The target is methionine--tRNA ligase.

Target sequence: MTPITKSQSDANAGNGTAPQKAKVKLEDFLKLEIRVGKIIVAERVQGSDKLLRLEFDFGNEKRQILAGIAQNYTPESLVGKQMPVIVNLEPRKMRGLESQGMILAIDAANDCALLHPNKEVPNGSRVT

Starting antibody Fv, with VH and VL each numbered sequentially: VH: QVQLVQSGAEVKKPGSSVKVSCKASGGSINDYAFSWVRQAPGQGLEYLGEVIPYWGFLDYNKKFKGRVTITADKSTSTAYMELSSLRSEDTAVYYCAREETIEKLNGDYPYYWGQGTMVTVSS VL: DVVMTQSPLSLPVTLGQPASISCRSSQSLLGLAGYMHLNWFQQRPGQSPRRLIYKALLRDSGVPDRFSGSGSGTDFTLKISRVEAEDVGVYYCMQKLKGPLTFGQGTKLEIK

Predicted starting complex, target first:
């Protein structure tokens, strides 16, 4: 998620007209570890009107993840929901916060749609 | 090797604006936080604001009451700071600083300052 | 705003002797990840600042080991075990936890 470097044309381009990326090998995709996490904490981040601080439960561990969805979702609406999370990214810092993964979401023309399993699964379940 | 190059010195009249650029080499602009700091002659360091492009995070020192605008351009790897409604007390050296946001395995977190841009405001 | 207070503001030191600079913050600098978000910078005459210490304790790459940082919460110290001629300049602490980021007033280190 790169909201500050995203121009208005980039935001509009994300609605289905975005340039296609080059093809990648299957082996490159398989380097990603994607797990289902359940949100157990959600709160706003001081200094940004776009960020939520999320804590996810993956069963065997918990992680803090920052996500640029505050303009589309209230913290209260998110607690208890499951979603796919990339868990093997290098951590990123933001002042006194650290993000230990990235949620997968749909960028749809000035909106952000979240992805959820169509039925509840064990926290930490692998996404393939 | 120099990592941050700022635009050249400027002489401005009161009431005008100045836009200082800070060009980074190497890496994606999304990997860094950019801070803007100024130093009036003989004085200490004063924070203007910070942008963290990856997070869409933007913070301003409210002392400047909306006169500061900070932006970043991914295509040119350049951060900008614009100060409007200039006054004589805005005469200072303006610095950009860049900090790594990715926590690398070795724990190395480079923090670089630009060479500074002298902005002189005089009638 | 978090107020950062340095002392002393002027520090004449005999070459080869230790130096110590204090920095106090009006609020705790402990972040949620367990680090103290306090930086120390050196500014030599006519130069841009250079970071010496980050997270209160950690020396930046290329910084001599005669520089060390200590402290926690609101009370921090930069020490130079043996001052050398090249250490002349102004030293600033800065908090990087809460906006706006704030600096101490600076401590001017000079050789007697």
């Amino acid at each position: 998620m790169t909201p500050i470097t995203k121009s208005q044309s980039d935001a509009n381009a994300g609605n289905g007209t975005a340039p296609q990326k080059a093809k990648v090998k299957l082996e490159d995709f398989l380097k990603l570890e994607i797990r289902v996490g359940k949100i157990i904490v959600a709160e706003r981040v001081q200094g940004s009107d776009k960020l939520l601080r999320l804590e996810f439960d993956f069963g065997n561990e918990k992680r803090q993840i920052l996500a640029g969805i505050a303009q589309n979702y209230t913290p209260e609406s998110l607690v208890g929901k499951q979603m796919p999370v990339i868990v093997n990214l290098e951590p990123r810092k933001m002042r006194g916060l650290e993000s230990q993964g990235m949620i997968l979401a749909i960028d749809a023309a000035n909106d952000c749609a979240l992805l959820h399993p169509n039925k509840e699964v064990p926290n930490g379940s692998r996404v393939t | 090797q120099v990592q941050l190059v700022q635009s050249g010195a400027e002489v401005k009249k009161p009431g005008s604006s100045v836009k200082v650029s800070c060009k980074a080499s190497g890496g994606s602009i999304n990997d860094y936080a950019f801070s803007w700091v100024r130093q009036a002659p003989g004085q200490g360091l004063e924070y203007l604001g910070e942008v963290i492009p990856y997070w869409g995070f933007l913070d301003y020192n409210k002392k400047f009451k909306g006169r500061v605008t900070i932006t970043a351009d991914k295509s040119t790897s350049t951060a900008y700071m614009e100060l409007s409604s200039l006054r004589s007390e805005d005469t200072a050296v303006y610095y950009c600083a860049r900090e790594e946001t990715i926590e690398k395995l070795n724990g190395d977190y480079p923090y670089y300052w630009g060479q500074g841009t002298m902005v002189t405001v005089s009638s | 705003d978090v107020v950062m207070t340095q002392s002393p503001l002027s520090l004449p030191v005999t070459l080869g002797q230790p130096a110590s600079i204090s920095c106090r913050s009006s609020q705790s600098l402990l972040g949620l990840a367990g680090y103290m978000h306090l930086n120390w910078f050196q500014q030599r005459p006519g130069q841009s600042p250079r970071r010496l210490i980050y997270k209160a304790l950690l020396r930046d790459s290329g910084v001599p080991d005669r520089f060390s940082g200590s402290g926690s919460g609101t009370d921090f110290t930069l020490k130079i075990s043996r001052v050398e001629a090249e250490d002349v300049g102004v030293y600033y602490c800065m908090q990087k936890l809460k906006g706006p980021l704030t600096f101490g007033q600076g401590t001017k280190l000079e050789i007697k």

Every structure and binding outcome here is a computed prediction, not a measurement.

## Round 1: VH G56D

Engineered into the starting design, our first incumbent, VH G56D is predicted to loosen binding greatly. VH Gly56, in CDR-H2, only grazes target Ser48. The variant cannot be placed reliably on the target, and so slight an original contact does not explain the loss.

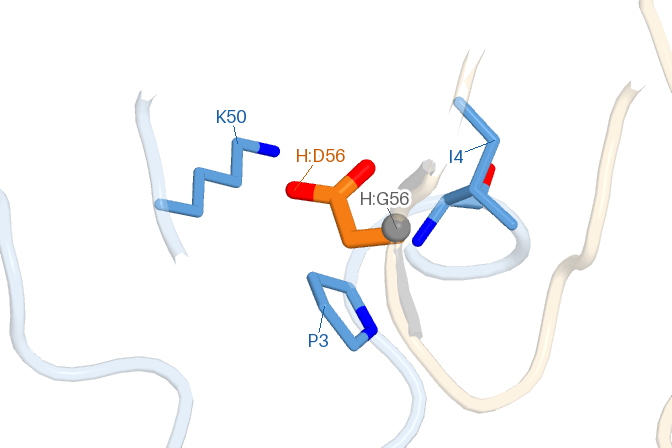
VH G56D overlaid on the incumbent's pose near target Pro3, Ile4 and Lys50, with the old side chain gray, the new one orange and target residues blue. The close-ups each come from a single predicted structure, whose polar contacts are dashed; some don't hold up in repeat predictions, and the text doesn't count them.

## Round 2: VH V51M and F57H

VH V51M and F57H, when placed in the incumbent, shift predicted binding very unfavorably. In CDR-H2, VH Val51 makes no steady target contact, whereas VH Phe57 rests against target Gly47, Met94 and Arg95. A smaller, more polar histidine may cover this patch poorly, but the variant's pose is uncertain and either edit could be responsible.

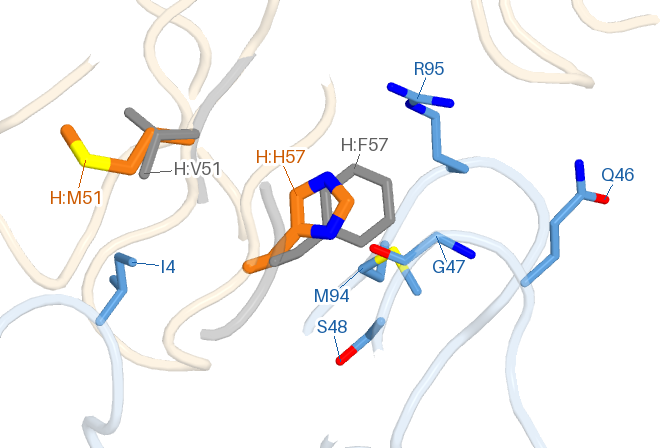
VH V51M and F57H overlaid on the incumbent's pose near target Gly47, Met94 and Arg95.

## Round 3: VH Y54F and F57W

The mutant carries VH Y54F and F57W; its predicted binding is greatly diminished. VH Tyr54, in CDR-H2, lies against target Arg92. One edit removes its hydroxyl, and the other enlarges the ring beside target Met94 and Arg95. No dependable pose emerges, so keeping both positions aromatic appears insufficient.

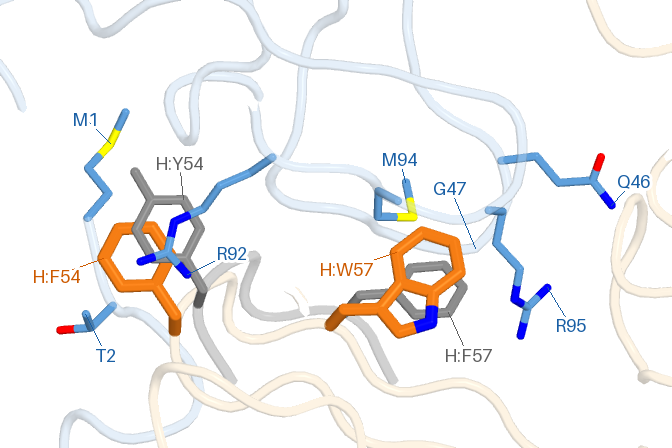
VH Y54F and F57W overlaid on the incumbent's pose near target Arg92, Met94 and Arg95.

## Round 4: VH E99R and T101E

Introduced together, VH E99R and T101E sharply loosen modelled binding. In CDR-H3, VH Glu99 forms a salt bridge with target Lys93, while VH Thr101 hydrogen-bonds to target Arg92 and pairs backbones with that same lysine. An arginine facing the lysine could be repelled, and replacing the threonine could cost a hydrogen bond. With two edits and no reliable pose, these causes cannot be separated.

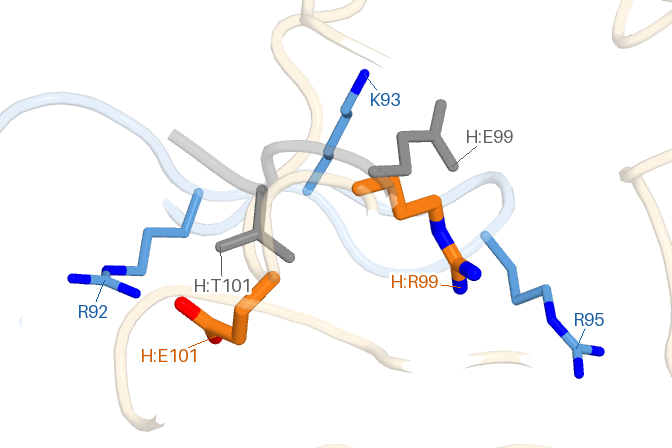
VH E99R and T101E overlaid on the incumbent's pose near target Arg92, Lys93 and Arg95.

## Round 5: VH N30S

VH N30S, when placed in the incumbent, leaves predicted binding about where it was. At this CDR-H1 position, both asparagine and serine hydrogen-bond through their backbone to target Arg92, which probably explains the tolerance. The edit is not carried forward.

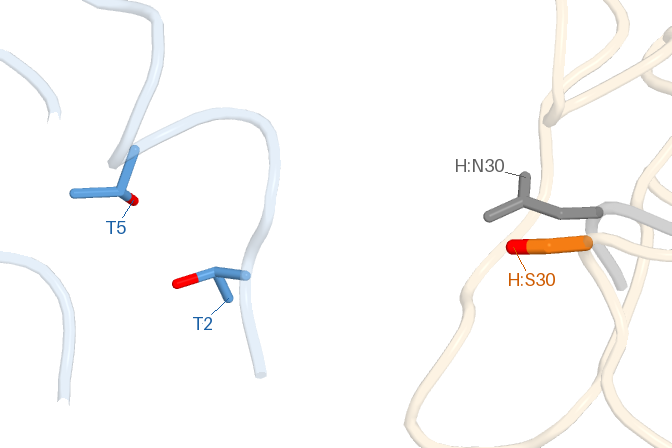
VH N30S with target Thr2 and Thr5.

## Round 6: VH D31W

With VH D31W, computed binding is diminished. VH Asp31, in CDR-H1, forms a salt bridge with target Arg92. Where the tryptophan would sit is unclear, but a bulky neutral ring cannot replace that charge pairing, a likely source of the loss.

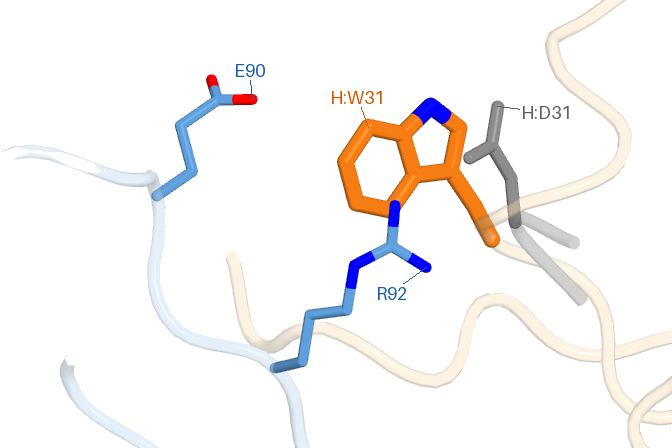
VH D31W overlaid on the incumbent's pose near target Glu90 and Arg92.

## Round 7: VH E103F

Built into the incumbent, VH E103F is expected to loosen binding severely. VH Glu103, in CDR-H3, shares a backbone hydrogen bond with target Pro91 and sits near the like charge of target Glu98. Phenylalanine removes that possible repulsion, yet the variant finds no settled pose. The acid may be worth more beside this largely basic target segment than the repulsion costs, or the ring may disturb the loop.

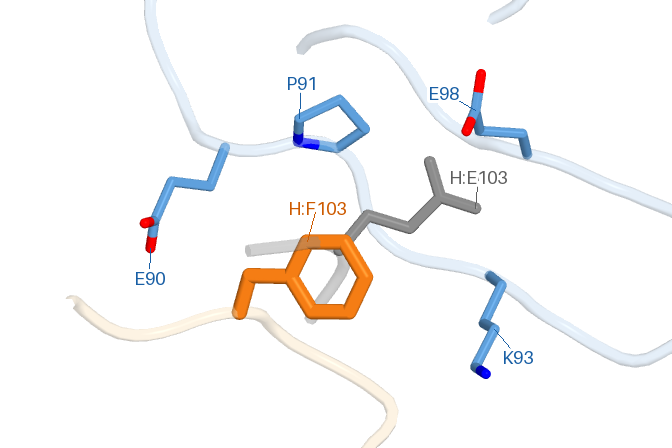
VH E103F overlaid on the incumbent's pose near target Pro91, Lys93 and Glu98.

## Round 8: VH P53Y

VH P53Y shifts predicted binding unfavorably. VH Pro53 has no lasting target contact and the variant's placement is doubtful, so contacts offer no explanation. Proline restricts the backbone and may help shape CDR-H2.

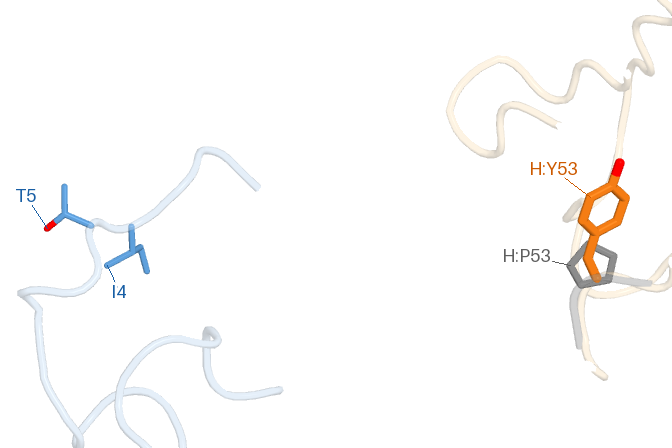
VH P53Y with target Ile4 and Thr5.

## Round 9: VH I52V and Y109D

The mutant carries VH I52V and Y109D; its predicted binding is enhanced. In CDR-H2, shortening VH Ile52 to valine gives up packing against target Met94. In CDR-H3, VH Tyr109 leans on target Lys93, and the aspartate replacing it forms a salt bridge there. The charge pair is a plausible source of the gain, although neither edit is tested alone. Both pass into the new incumbent.

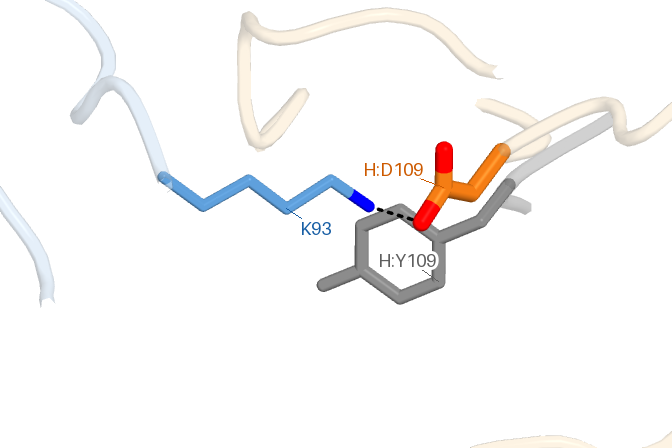
VH Y109D with target Lys93.

## Round 10: VH F57L

Engineered into the new incumbent, VH F57L greatly loosens predicted binding. Leucine keeps the hydrophobic character but lacks the flat ring that meets target Gly47, Met94 and Arg95. The variant has no trustworthy pose, but this single edit suggests that the patch needs phenylalanine's size and shape.

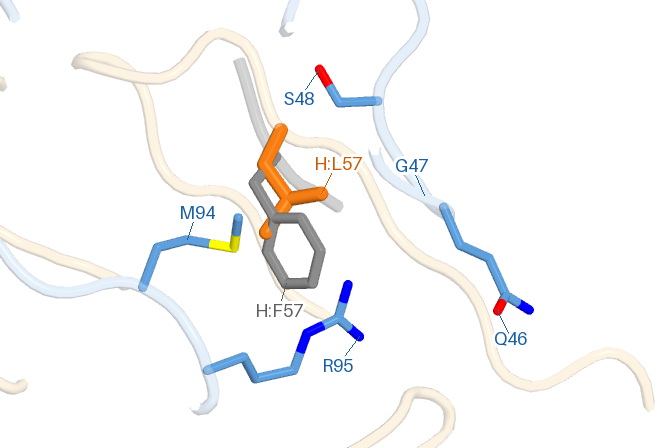
VH F57L with target Gly47, Met94 and Arg95.

## Round 11: VH P53S and VL L97N

VH P53S and VL L97N, when placed in the incumbent, shift modelled binding much for the worse. VH Pro53 again lacks a steady contact, and VL Leu97, in CDR-L3, only brushes target Arg95 and Gly96. These contacts do not account for the loss, and the variant's pose is unresolved. Altered loop shape is possible, as in round 8.

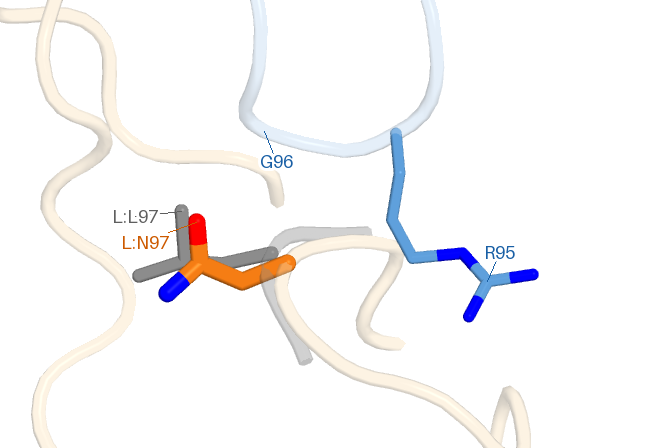
VL L97N with target Arg95 and Gly96.

## Round 12: VH D59N and L105P

With VH D59N and L105P, predicted binding is severely diminished. VH Asp59, in CDR-H2, lies against target Arg95 and forms a salt bridge with it, while VH Leu105 contacts target Glu90. Asparagine removes the charge, and proline may distort CDR-H3. Either could explain why the variant cannot be positioned with confidence.

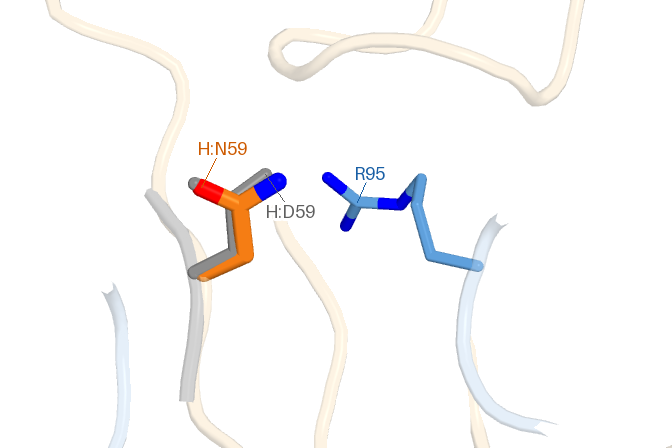
VH D59N overlaid on the incumbent's pose near target Arg95.

## Round 13: VH W55F and D109Y

Introduced into the incumbent, VH W55F and D109Y are predicted to loosen binding greatly. VH Trp55, in CDR-H2, nestles among target Leu51, Leu66, Arg92, Met94 and Ser99 and hydrogen-bonds to the backbone of target Lys93. Phenylalanine is smaller and has no side-chain donor, while restoring VH Tyr109 removes the salt bridge from round 9. No reliable pose results, and both edits may contribute.

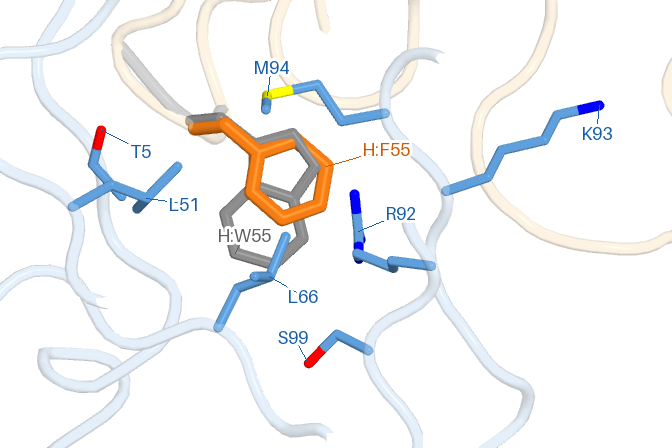
VH W55F overlaid on the incumbent's pose near target Leu51, Leu66, Arg92, Lys93, Met94 and Ser99.

## Round 14: VH W55Q

VH W55Q on its own shifts computed binding very unfavorably. Glutamine can donate a hydrogen bond but lacks the indole's broad packing surface. Although its placement is uncertain, the result suggests that this pocket depends on the large ring.

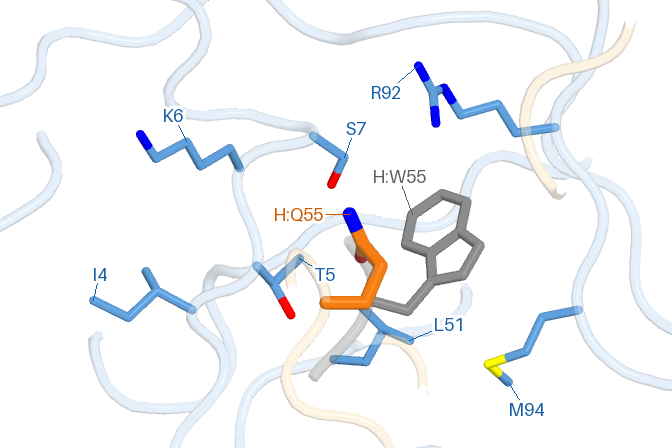
VH W55Q overlaid on the incumbent's pose near target Leu51, Arg92 and Met94.

## Round 15: VH G56D

The mutant carries VH G56D; its predicted binding is enhanced. In this incumbent, VH Gly56 makes a backbone hydrogen bond to target Ser48. The aspartate instead lies against target Lys50 and forms a salt bridge, and VH Trp55 gains contact with target Pro3. The edit is kept.

The same edit fares far worse in round 1, on a background differing only at VH 52 and 109. Those changes may let CDR-H2 sit so that the acid reaches the lysine. An edit's value can depend on the sequence that receives it.

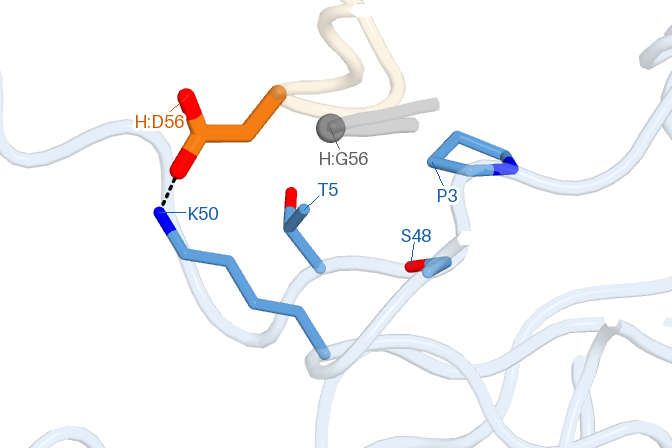
VH G56D with target Pro3, Ser48 and Lys50.

## Round 16: VL H37Y

Engineered into the incumbent, VL H37Y tightens predicted binding and is kept. Both histidine and tyrosine at this CDR-L1 position rest against target Gly96, while VH Trp55 loses its contact with target Pro3. The larger ring may cover the glycine backbone better, but the contacts alone do not explain the gain.

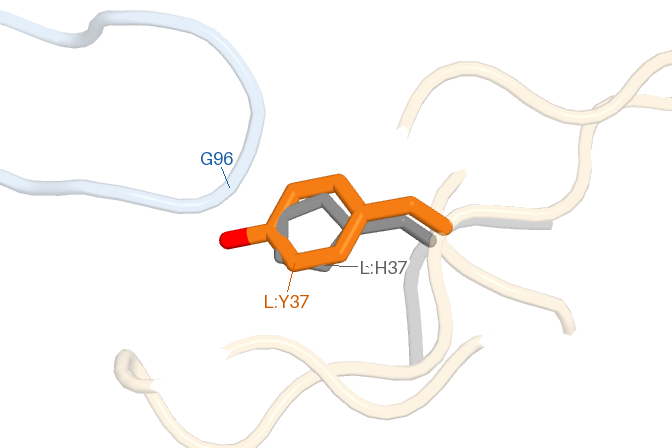
VL H37Y with target Gly96.

## The final design and the target's preferences

The best design combines VH I52V, G56D and Y109D with VL H37Y. It has a confidently modelled interface and is predicted to bind far better than the start.

Final sequence: VH: QVQLVQSGAEVKKPGSSVKVSCKASGGSINDYAFSWVRQAPGQGLEYLGEVVPYWDFLDYNKKFKGRVTITADKSTSTAYMELSSLRSEDTAVYYCAREETIEKLNGDDPYYWGQGTMVTVSS VL: DVVMTQSPLSLPVTLGQPASISCRSSQSLLGLAGYMYLNWFQQRPGQSPRRLIYKALLRDSGVPDRFSGSGSGTDFTLKISRVEAEDVGVYYCMQKLKGPLTFGQGTKLEIK

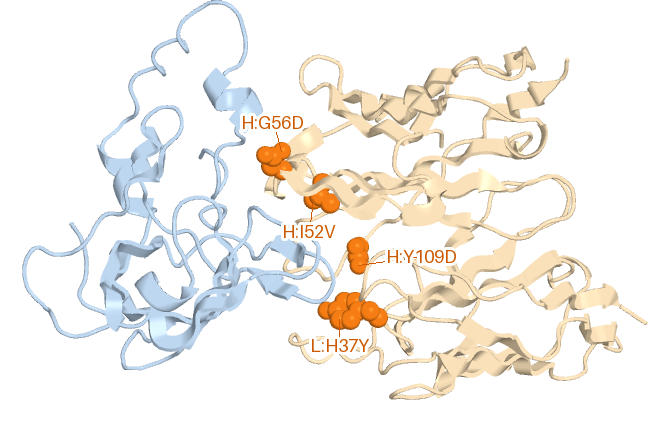
The final complex, with the target pale blue, the binder pale orange and side chains that differ from the start as orange spheres.

The predictions favor acids facing the target's basic residues: VH Asp31 for Arg92, VH Glu50 and Asp59 for Arg95, and VH Glu103 and Asp109 for Lys93, all salt bridges in the final model. They also favor VH Asp56 against target Lys50, a benefit seen only with VH Val52 and Asp109 present.

For packing, they favor tryptophan at VH 55 and phenylalanine at VH 57, both against target Met94, and tyrosine at VL 37 over target Gly96. CDR-H3 adds backbone hydrogen bonds to target Pro91 and Lys93, while VH 30 accepts asparagine or serine.

They disfavor smaller side chains at VH 55 and 57, and aromatics in place of the acids at VH 31 and 103. VH Pro53 is best retained despite having no steady contact. Removing the negative charge at VH 59 or 99 also looks risky, though that evidence comes only from paired edits.